Lecture notes: a nanobody against a putative pterin-4-alpha-carbinolamine dehydratase

The target is a putative pterin-4-alpha-carbinolamine dehydratase from Bacteria.

Target sequence: MSQLLTDGEIDAALAELPHWHRAGRSLVRTIEAPTFPDAIALVDRVAVVAEEANHHPDIDIRWRKVTFALSTHSAGGITESDPALARRIDEEARHSGP

Starting nanobody sequence: QVQLVETGGGLVQTGGSLRLSCKASGRTSNIITVGWFRQAPGKERDFVAKIWWSFNITTYADSVKGRFTISRDNASNMVYLLMNNLKPEDTAVYYCAAVVLGGGGLSSDSDYNYWGQGTQVTVSS

Predicted structure:
């Protein structure tokens, strides 16, 4: 059975994830890419990471803005897997440069 | 696949100290957290402490706060539980366990998927 993080654990994880915030039962980050093709490329890189991790974000793409929302649906909230995937997404976001 | 082996259990007097060790091997790069649990005879398994593999986060059960310290050694894939000021009620089999990214998917897969065989801790009066 998946274990939900306590509010204190979520706060501690977010202190190490400065680009992310809590929204309800999810951790959320929006990334603005330089162009629409760059936004799509970011999504493609994140898709590979998510598949390897067998843990997948909700993804919303509005032109150059990509919003990732992380939750563990089977647990009904945020588990240790969510901050772990957030860190992996941050790594891929750093590769979106020239 | 992760394998966990506990060592360091034994007999100790009330007020004494012990350090448990948990060696992780196998595909350790996907470990998210390692936790210690304990089970006294006839009781359910209780959470003791956990440490995150990549974050600077530790969490303790209220019953052990201030007495127990969990730590890890990044280079050796070791997790330690230093137990100070031991009490008879700390007597139990202690297990280390791991949550592994990708061990799970959508249904309960973020739970502790891998468990050691346990090490006995006995605290005498």
């Amino acid at each position: 059975m998946s274990q939900l993080l306590t509010d204190g654990e979520i706060d501690a994880a977010l202190a190490e994830l400065p680009h992310w915030h809590r929204a309800g039962r999810s951790l959320v980050r929006t990334i603005e890419a330089p162009t629409f093709p760059d936004a799509i490329a970011l999504v493609d890189r994140v898709a590979v990471v998510a598949e390897e991790a067998n843990h997948h974000p909700d993804i919303d793409i509005r032109w150059r803005k990509v919003t990732f929302a992380l939750s563990t649906h089977s647990a009904g909230g945020i588990t240790e897997s969510d901050p772990a995937l957030a860190r992996r997404i941050d790594e891929e976001a750093r590769h979106s440069g020239p | 696949q992760v394998q966990l082996v506990e060592t360091g259990g034994g007999l100790v007097q009330t007020g004494g100290s012990l350090r448990l060790s948990c060696k992780a091997s196998g595909r350790t790069s996907n470990i998210i957290t390692v936790g210690w649990f304990r089970q006294a005879p006839g009781k359910e398994r209780d959470f003791v402490a956990k440490i995150w593999w990549s974050f600077n986060i530790t969490t303790y059960a209220d019953s052990v706060k201030g007495r127990f310290t969990i730590s890890r050694d990044n280079a050796s894939n070791m997790v330690y539980l230093l137990m100070n000021n031991l009490k008879p009620e700390d007597t139990a089999v202690y297990y280390c366990a791991a949550v592994v990214l990708g061990g799970g998917g959508l249904s309960s897969d973020s739970d502790y998927n891998y468990w050691g065989q346990g090490t006995q801790v006995t605290v005498s009066s």

The structures here are computer models, and every outcome is an estimate calculated from predicted interfaces; nothing was measured in the laboratory.

Round one combined two mutations in the starting nanobody: Ile57Tyr, in the second binding loop (CDR2), and Ser110Arg, in the third (CDR3). Residue numbers simply count along each chain as shown. The pair gave a predicted loss, so the starting design remained the incumbent. Neither the old nor the new complex was modelled with a trustworthy pose, so no contacts can be cited for either residue. The mutations exchanged an aliphatic side chain for a larger aromatic one and a small polar side chain for a long, positively charged one. Which of the two did the harm cannot be told from this round.

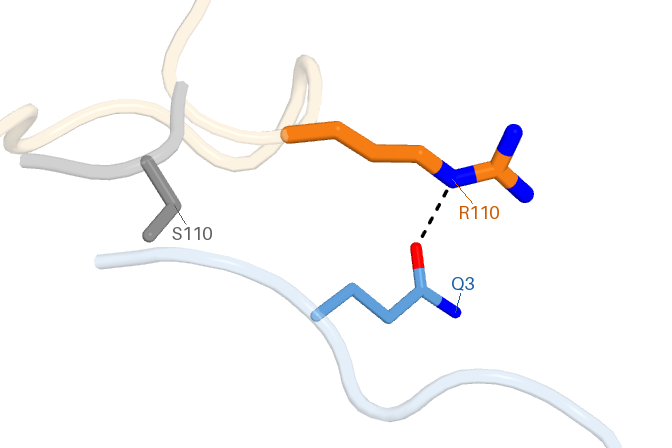
Close-up of Ser110Arg with the target's Gln3, the old binder laid onto the new pose; the old side chain is gray, the new one orange and the target's residues blue. Throughout, dashed lines are the polar contacts of just the one model drawn; only those that persist from model to model count as bonds in the text.

Round two made a single mutation in CDR2, Trp52Leu, again on the starting design. Its predicted effect was negative, and the incumbent stood. The pose was once more too uncertain to say what either side chain did at the interface. What can be said is chemical: leucine is still hydrophobic, but it is smaller than tryptophan and has no aromatic ring. The loss may reflect a need for that larger aromatic surface, though the model shows no contact to confirm it.

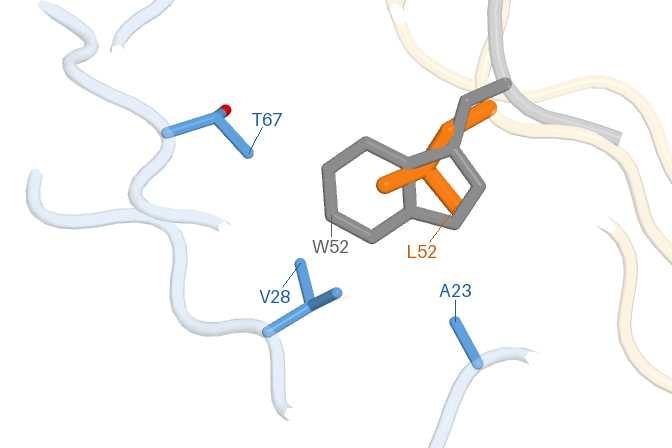
Close-up of Trp52Leu with the target's Ala23, Val28 and Thr67, the old binder laid onto the new pose.

Round three turned to the first binding loop, CDR1, with Thr33Ser. This was a predicted gain, and the serine version became the new incumbent. The earlier pose had been unreliable, so the threonine's contacts are unknown. In the new model, Ser33 formed a hydrogen bond with the target's Glu80. Threonine and serine both carry a hydroxyl group, but serine lacks the extra methyl. A plausible inference is that the smaller side chain suited a close polar contact with the acidic glutamate.

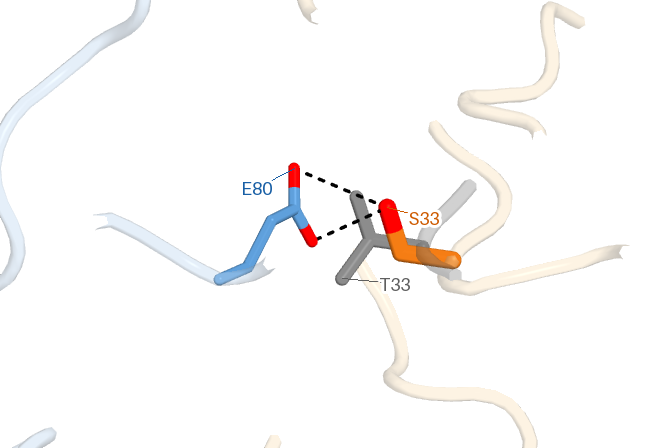
Close-up of Thr33Ser with the target's Glu80.

Round four changed CDR3 of that incumbent with Ser107His. The prediction was essentially unchanged, and the mutation was not carried forward. Ser107 had made no lasting contact with the target, while His107 only grazed the target's Met1. Elsewhere, binder Trp52 no longer packed against the target's Ala13, and the backbone of binder Ser110 lost its hydrogen bond to the target's Ser2. The histidine's slight new contact offered little to set against those losses, yet the overall estimate did not move, and the contacts do not fully explain why.

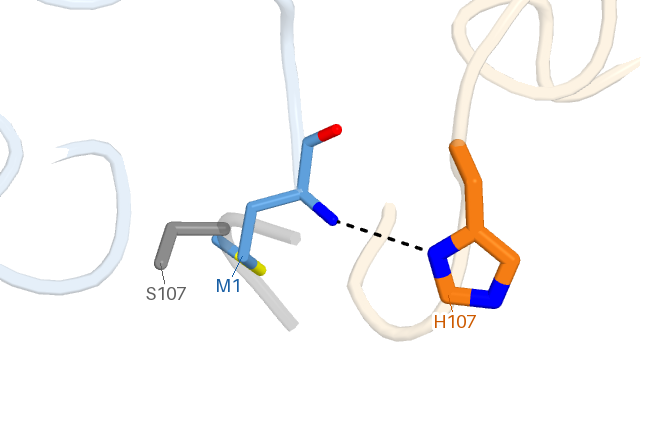
Close-up of Ser107His with the target's Met1, the old binder laid onto the new pose.

Round five joined two CDR3 mutations, Gly102Leu and Ser110Asp. Together they brought a large predicted loss, and the incumbent was kept. Before the change, Gly102 shared a backbone-to-backbone hydrogen bond with the target's Ala53, and the backbone of Ser110 bonded to the target's Ser2. The variant had no reliable pose, so the fate of those bonds is unclear. Leucine added bulk where there had been no side chain, and aspartate added negative charge. Either could have hurt, and this round does not separate them.

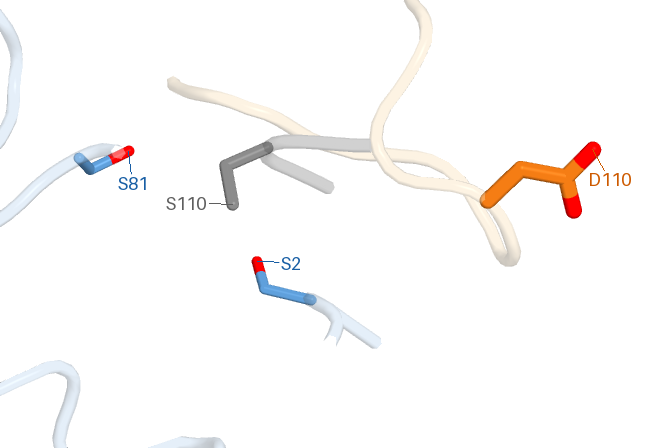
Close-up of Ser110Asp with the target's Ser2 and Ser81, the variant laid onto the earlier design's pose.

Round six went back to CDR2 with Asn56Ser. The predicted effect was neutral, and the incumbent stayed in place. Asn56 had used its backbone to hydrogen-bond to the target's Glu16, and Ser56 did the same. Because that bond came from the backbone, it could outlast a change of side chain, which probably helps explain the small effect. Around it, contacts shifted: binder Asp111 gained packing against the target's Ser2, while Trp52 lost its contact with Ala13 and Ser110 its backbone bond to Ser2.

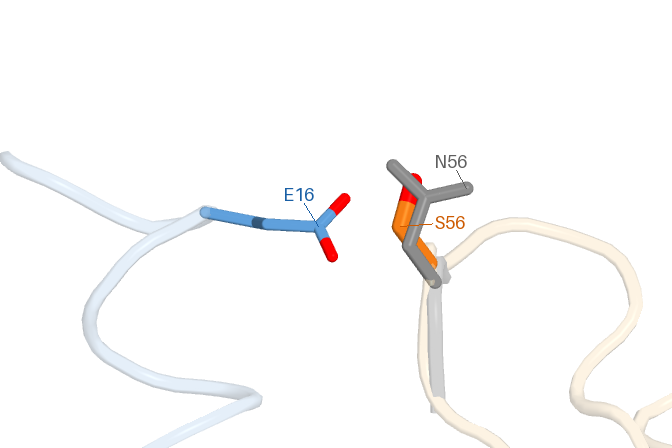
Close-up of Asn56Ser with the target's Glu16.

Round seven tried Ser54Asp, also in CDR2. The mutation was expected to help, and it was carried forward in a new incumbent. The listed contact at this position was the same before and after: a hydrogen bond from the binder's backbone to the target's Arg87. What changed was the charge, since serine is neutral and aspartate negative. Having that negative charge near a positively charged arginine may be favorable, although the model recorded no direct contact from the aspartate side chain. Asp111 also gained packing against the target's Ser2, and Ser110 lost its backbone bond there.

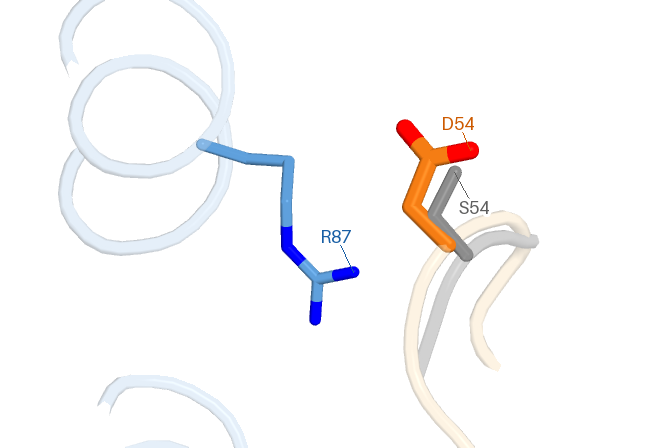
Close-up of Ser54Asp with the target's Arg87.

Round eight paired Ile57Ala in CDR2 with Leu106Pro in CDR3. The pair caused a large predicted loss, leaving the incumbent as it was. Ile57 had packed against the target's Ala12 and Ala13, a small hydrophobic patch. Leu106 had made no lasting contact. The variant lacked a dependable pose, so its new contacts cannot be read. Alanine has much less hydrophobic surface than isoleucine to offer that patch, which may account for part of the loss, but the proline was present too and its share is unknown.

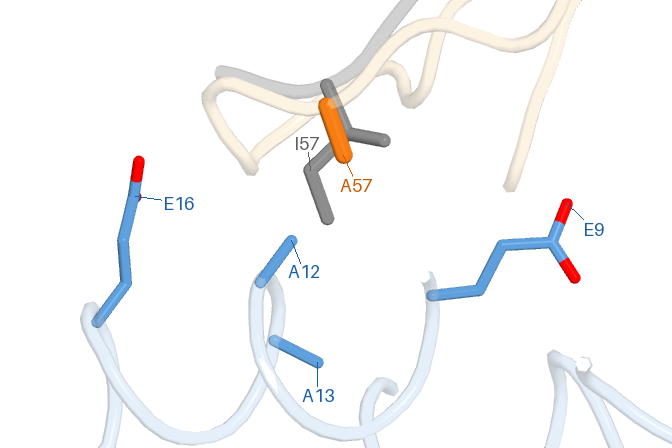
Close-up of Ile57Ala with the target's Glu9, Ala12, Ala13 and Glu16.

Round nine made two CDR3 mutations, Val100Arg and Leu106Ser. Together they produced a predicted gain, and both went into the new incumbent. Neither original side chain had held a steady contact. Arg100 now came only lightly against the target's Ala53 and Ser81, while Ser106 packed against Gln3. A small polar serine is a reasonable neighbor for polar glutamine, but the gain belongs to the pair. The loop also changed partners: the backbone of Gly102 gave up its bond with Ala53 and bonded to Ser81. Two other contacts disappeared, the salt bridge between binder Lys50 and the target's Glu9 and the packing of Asp111 on Ser2.

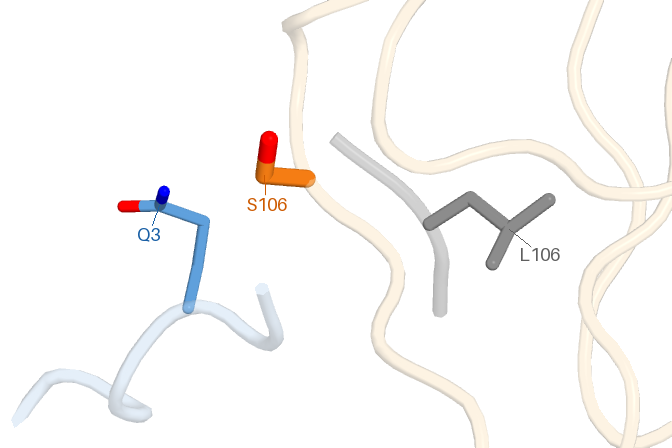
Close-up of Leu106Ser with the target's Gln3, the old binder laid onto the new pose.

Round ten tested Asn56Gly in CDR2 of this incumbent. The predicted loss was large, and the mutation was dropped. Asn56 had both bonded to the target's Glu16 through its backbone and packed against it. Gly56 kept no steady contact with the target. Glycine has no side chain to pack and leaves the backbone more flexible, so it may have held this part of the loop less well. The earlier serine variant, which did have a side chain, had kept the backbone bond.

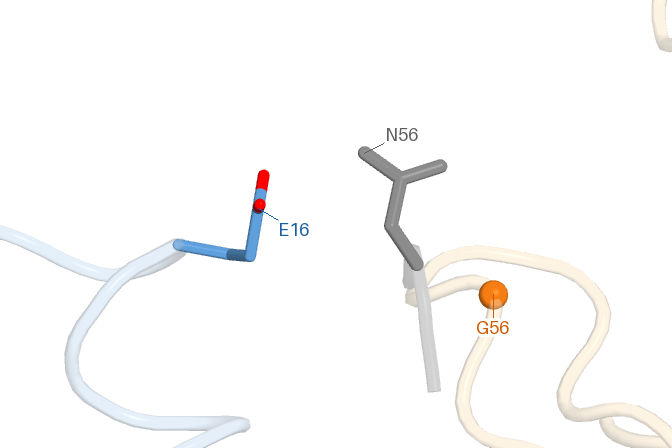
Close-up of Asn56Gly with the target's Glu16.

Round eleven placed a branched hydrophobic residue in CDR3 with Gly102Ile. The predicted effect was strongly negative, and the incumbent was retained. Gly102 had bonded through its backbone to the target's Ser81. With isoleucine, that bond was gone, and only marginal contacts remained with the target's Ser2, Ala53, Asn54 and Ser81. The likely inference is that there was little room for a bulky side chain here. This time the change stood alone, so the loss can be assigned to position 102.

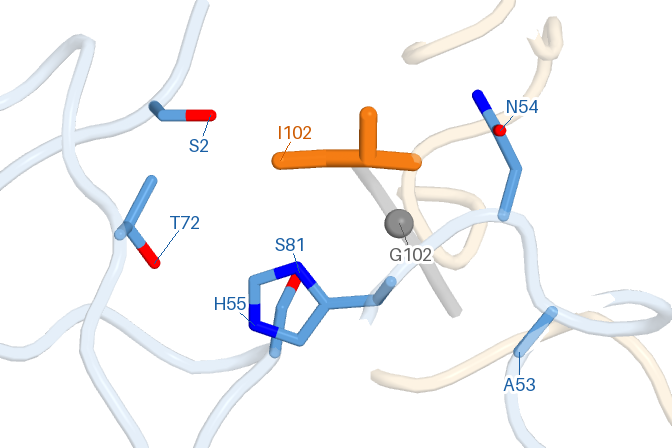
Close-up of Gly102Ile with the target's Ser2, Ala53, Asn54, His55, Thr72 and Ser81.

Round twelve combined Ser29Phe in CDR1 with Asn56Arg in CDR2. No predicted change of note followed, and neither mutation was adopted. Residue 29 bonded to the target's Arg88 through its backbone both before and after. Residue 56 likewise kept its backbone bond to Glu16 and its packing there. Arginine's positive charge is compatible with the acidic glutamate, which may be why the larger side chain was tolerated. Binder Trp52 gained a hydrogen bond to the target's Glu80, yet this brought no overall improvement in the estimate.

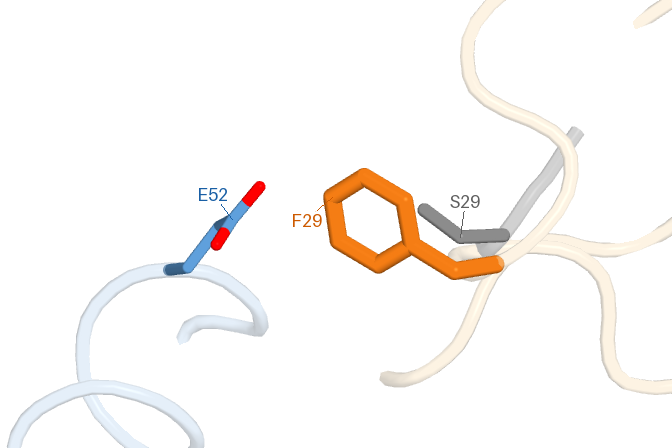
Close-up of Ser29Phe with the target's Glu52.

Round thirteen returned to position 102 with Gly102Asp. It was expected to hurt badly, and the incumbent did not change. The backbone bond from Gly102 to the target's Ser81 was again lost, leaving Asp102 with only faint contact with Ala53 and Asn54. Aspartate is polar and charged where isoleucine is hydrophobic, but both failed in the prediction. What they share is a side chain, so the simplest inference is that this spot favors having none.

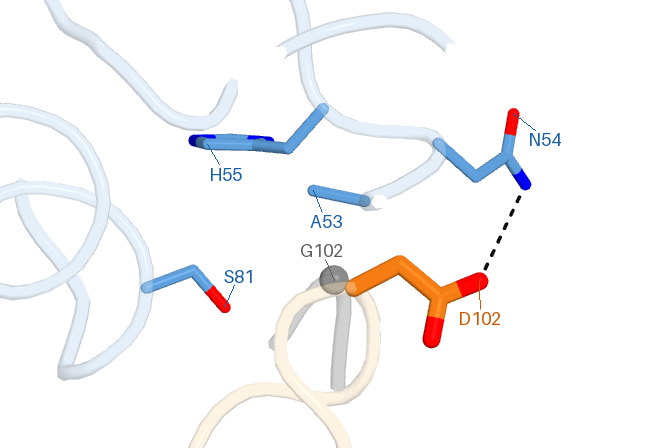
Close-up of Gly102Asp with the target's Ala53, Asn54, His55 and Ser81.

Round fourteen repeated Ser29Phe, now alongside Ser107Tyr in CDR3. The estimate stayed about level, and the incumbent kept its place. Phe29 retained the backbone bond to the target's Arg88 and also packed against that residue. Tyr107 formed a hydrogen bond with Glu9, where Ser107 had made no steady contact. Both additions look sensible, an aromatic ring against arginine and a hydroxyl near an acid, but they gave no predicted advantage. The contacts do not show what offset them.

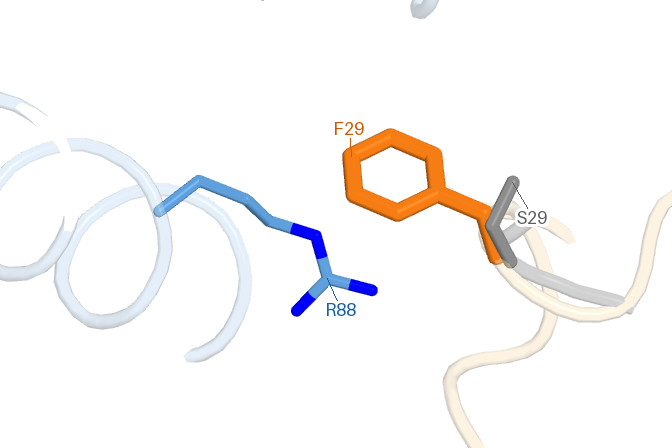
Close-up of Ser29Phe with the target's Arg88.

Round fifteen combined Arg27Glu in CDR1 with Gly105Leu in CDR3. The result was a predicted loss, and the incumbent remained. Residue 27 had no steady contact with the target in either form. Gly105 had lightly touched the target's Glu80, whereas Leu105 lightly touched Ser74. Nearby, binder Leu101 stopped packing against Ala84. Losing that hydrophobic contact may have contributed, but the round cannot say which mutation was responsible.

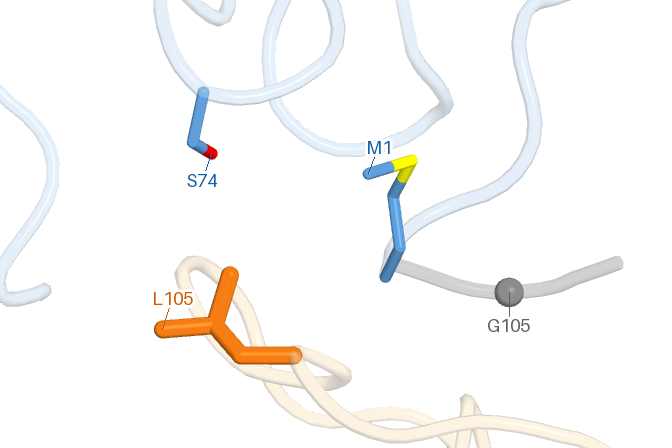
Close-up of Gly105Leu with the target's Met1 and Ser74, the old binder laid onto the new pose.

Round sixteen made Ser33Arg in CDR1. The predicted effect was negative, and the mutation was not kept. Ser33 had hydrogen-bonded to the target's Glu80. Arg33 packed against the same glutamate and formed a salt bridge with it, which might look like an upgrade. Trp52 also gained a hydrogen bond to Glu80, and Asp54 packed against Arg87. However, Lys50 lost its own salt bridge with Glu80. Arginine may therefore have largely replaced a charge pairing that lysine already supplied.

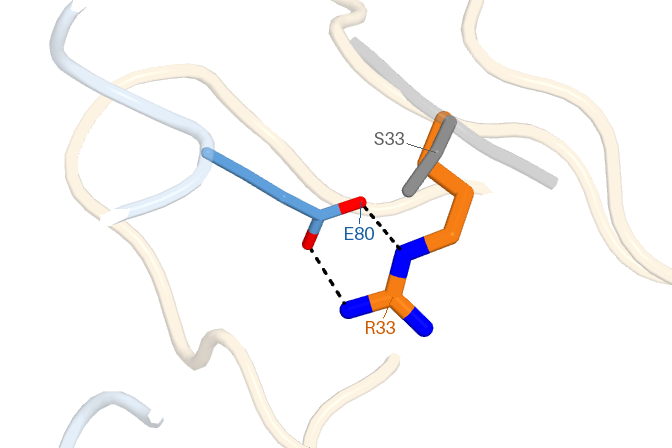
Close-up of Ser33Arg with the target's Glu80.

The overall best was the incumbent from round nine, carrying Thr33Ser, Ser54Asp, Val100Arg and Leu106Ser. It was predicted to be far better than the starting design, with a modelled interface of moderate confidence.

Final nanobody sequence: QVQLVETGGGLVQTGGSLRLSCKASGRTSNIISVGWFRQAPGKERDFVAKIWWDFNITTYADSVKGRFTISRDNASNMVYLLMNNLKPEDTAVYYCAAVRLGGGGSSSDSDYNYWGQGTQVTVSS

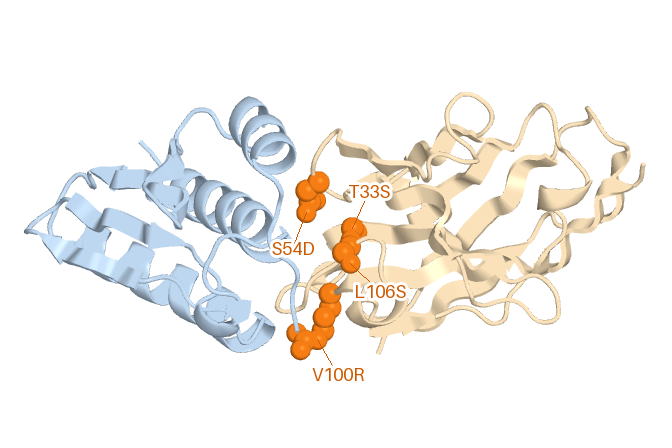
The whole final complex, with the target in pale blue, the binder in pale orange and the side chains that differ from the start as orange spheres.

What does this target want from a binder? The predictions favor a small hydroxyl side chain at position 33, beside the target's Glu80, with Lys50 supplying the positive charge for that same glutamate. Serine was favored over both threonine and arginine at 33, so an extra salt bridge there was no guarantee of improvement. Aspartate is favored at position 54, near Arg87.

Hydrophobic side chains carry much of the rest. In the final model, Ile32 and Trp52 packed around Glu80, with Trp52 also reaching Leu5 and Pro83; Phe55 lay against Ala13, Leu17 and Pro83, among others; Ile57 covered Ala12 and Ala13; and Leu101 met Ala53 and Ala84. The predictions advise against shrinking Trp52 to leucine. They also suggest keeping Ile57, though both of its replacements were tested alongside another mutation.

Position 102 should stay glycine: isoleucine and aspartate each brought a large predicted loss alone, and leucine did so in a pair. Position 56 needs a side chain, but not a particular one. Asparagine and serine were about equal, arginine was tolerated in a pair, and glycine was strongly disfavored. Positions 29 and 107 accepted changes without predicted benefit. Serine at 106, near Gln3, is a reasonable choice, but its gain came jointly with Val100Arg, and Arg100 had no listed contact in the final model. Its value remains an open question.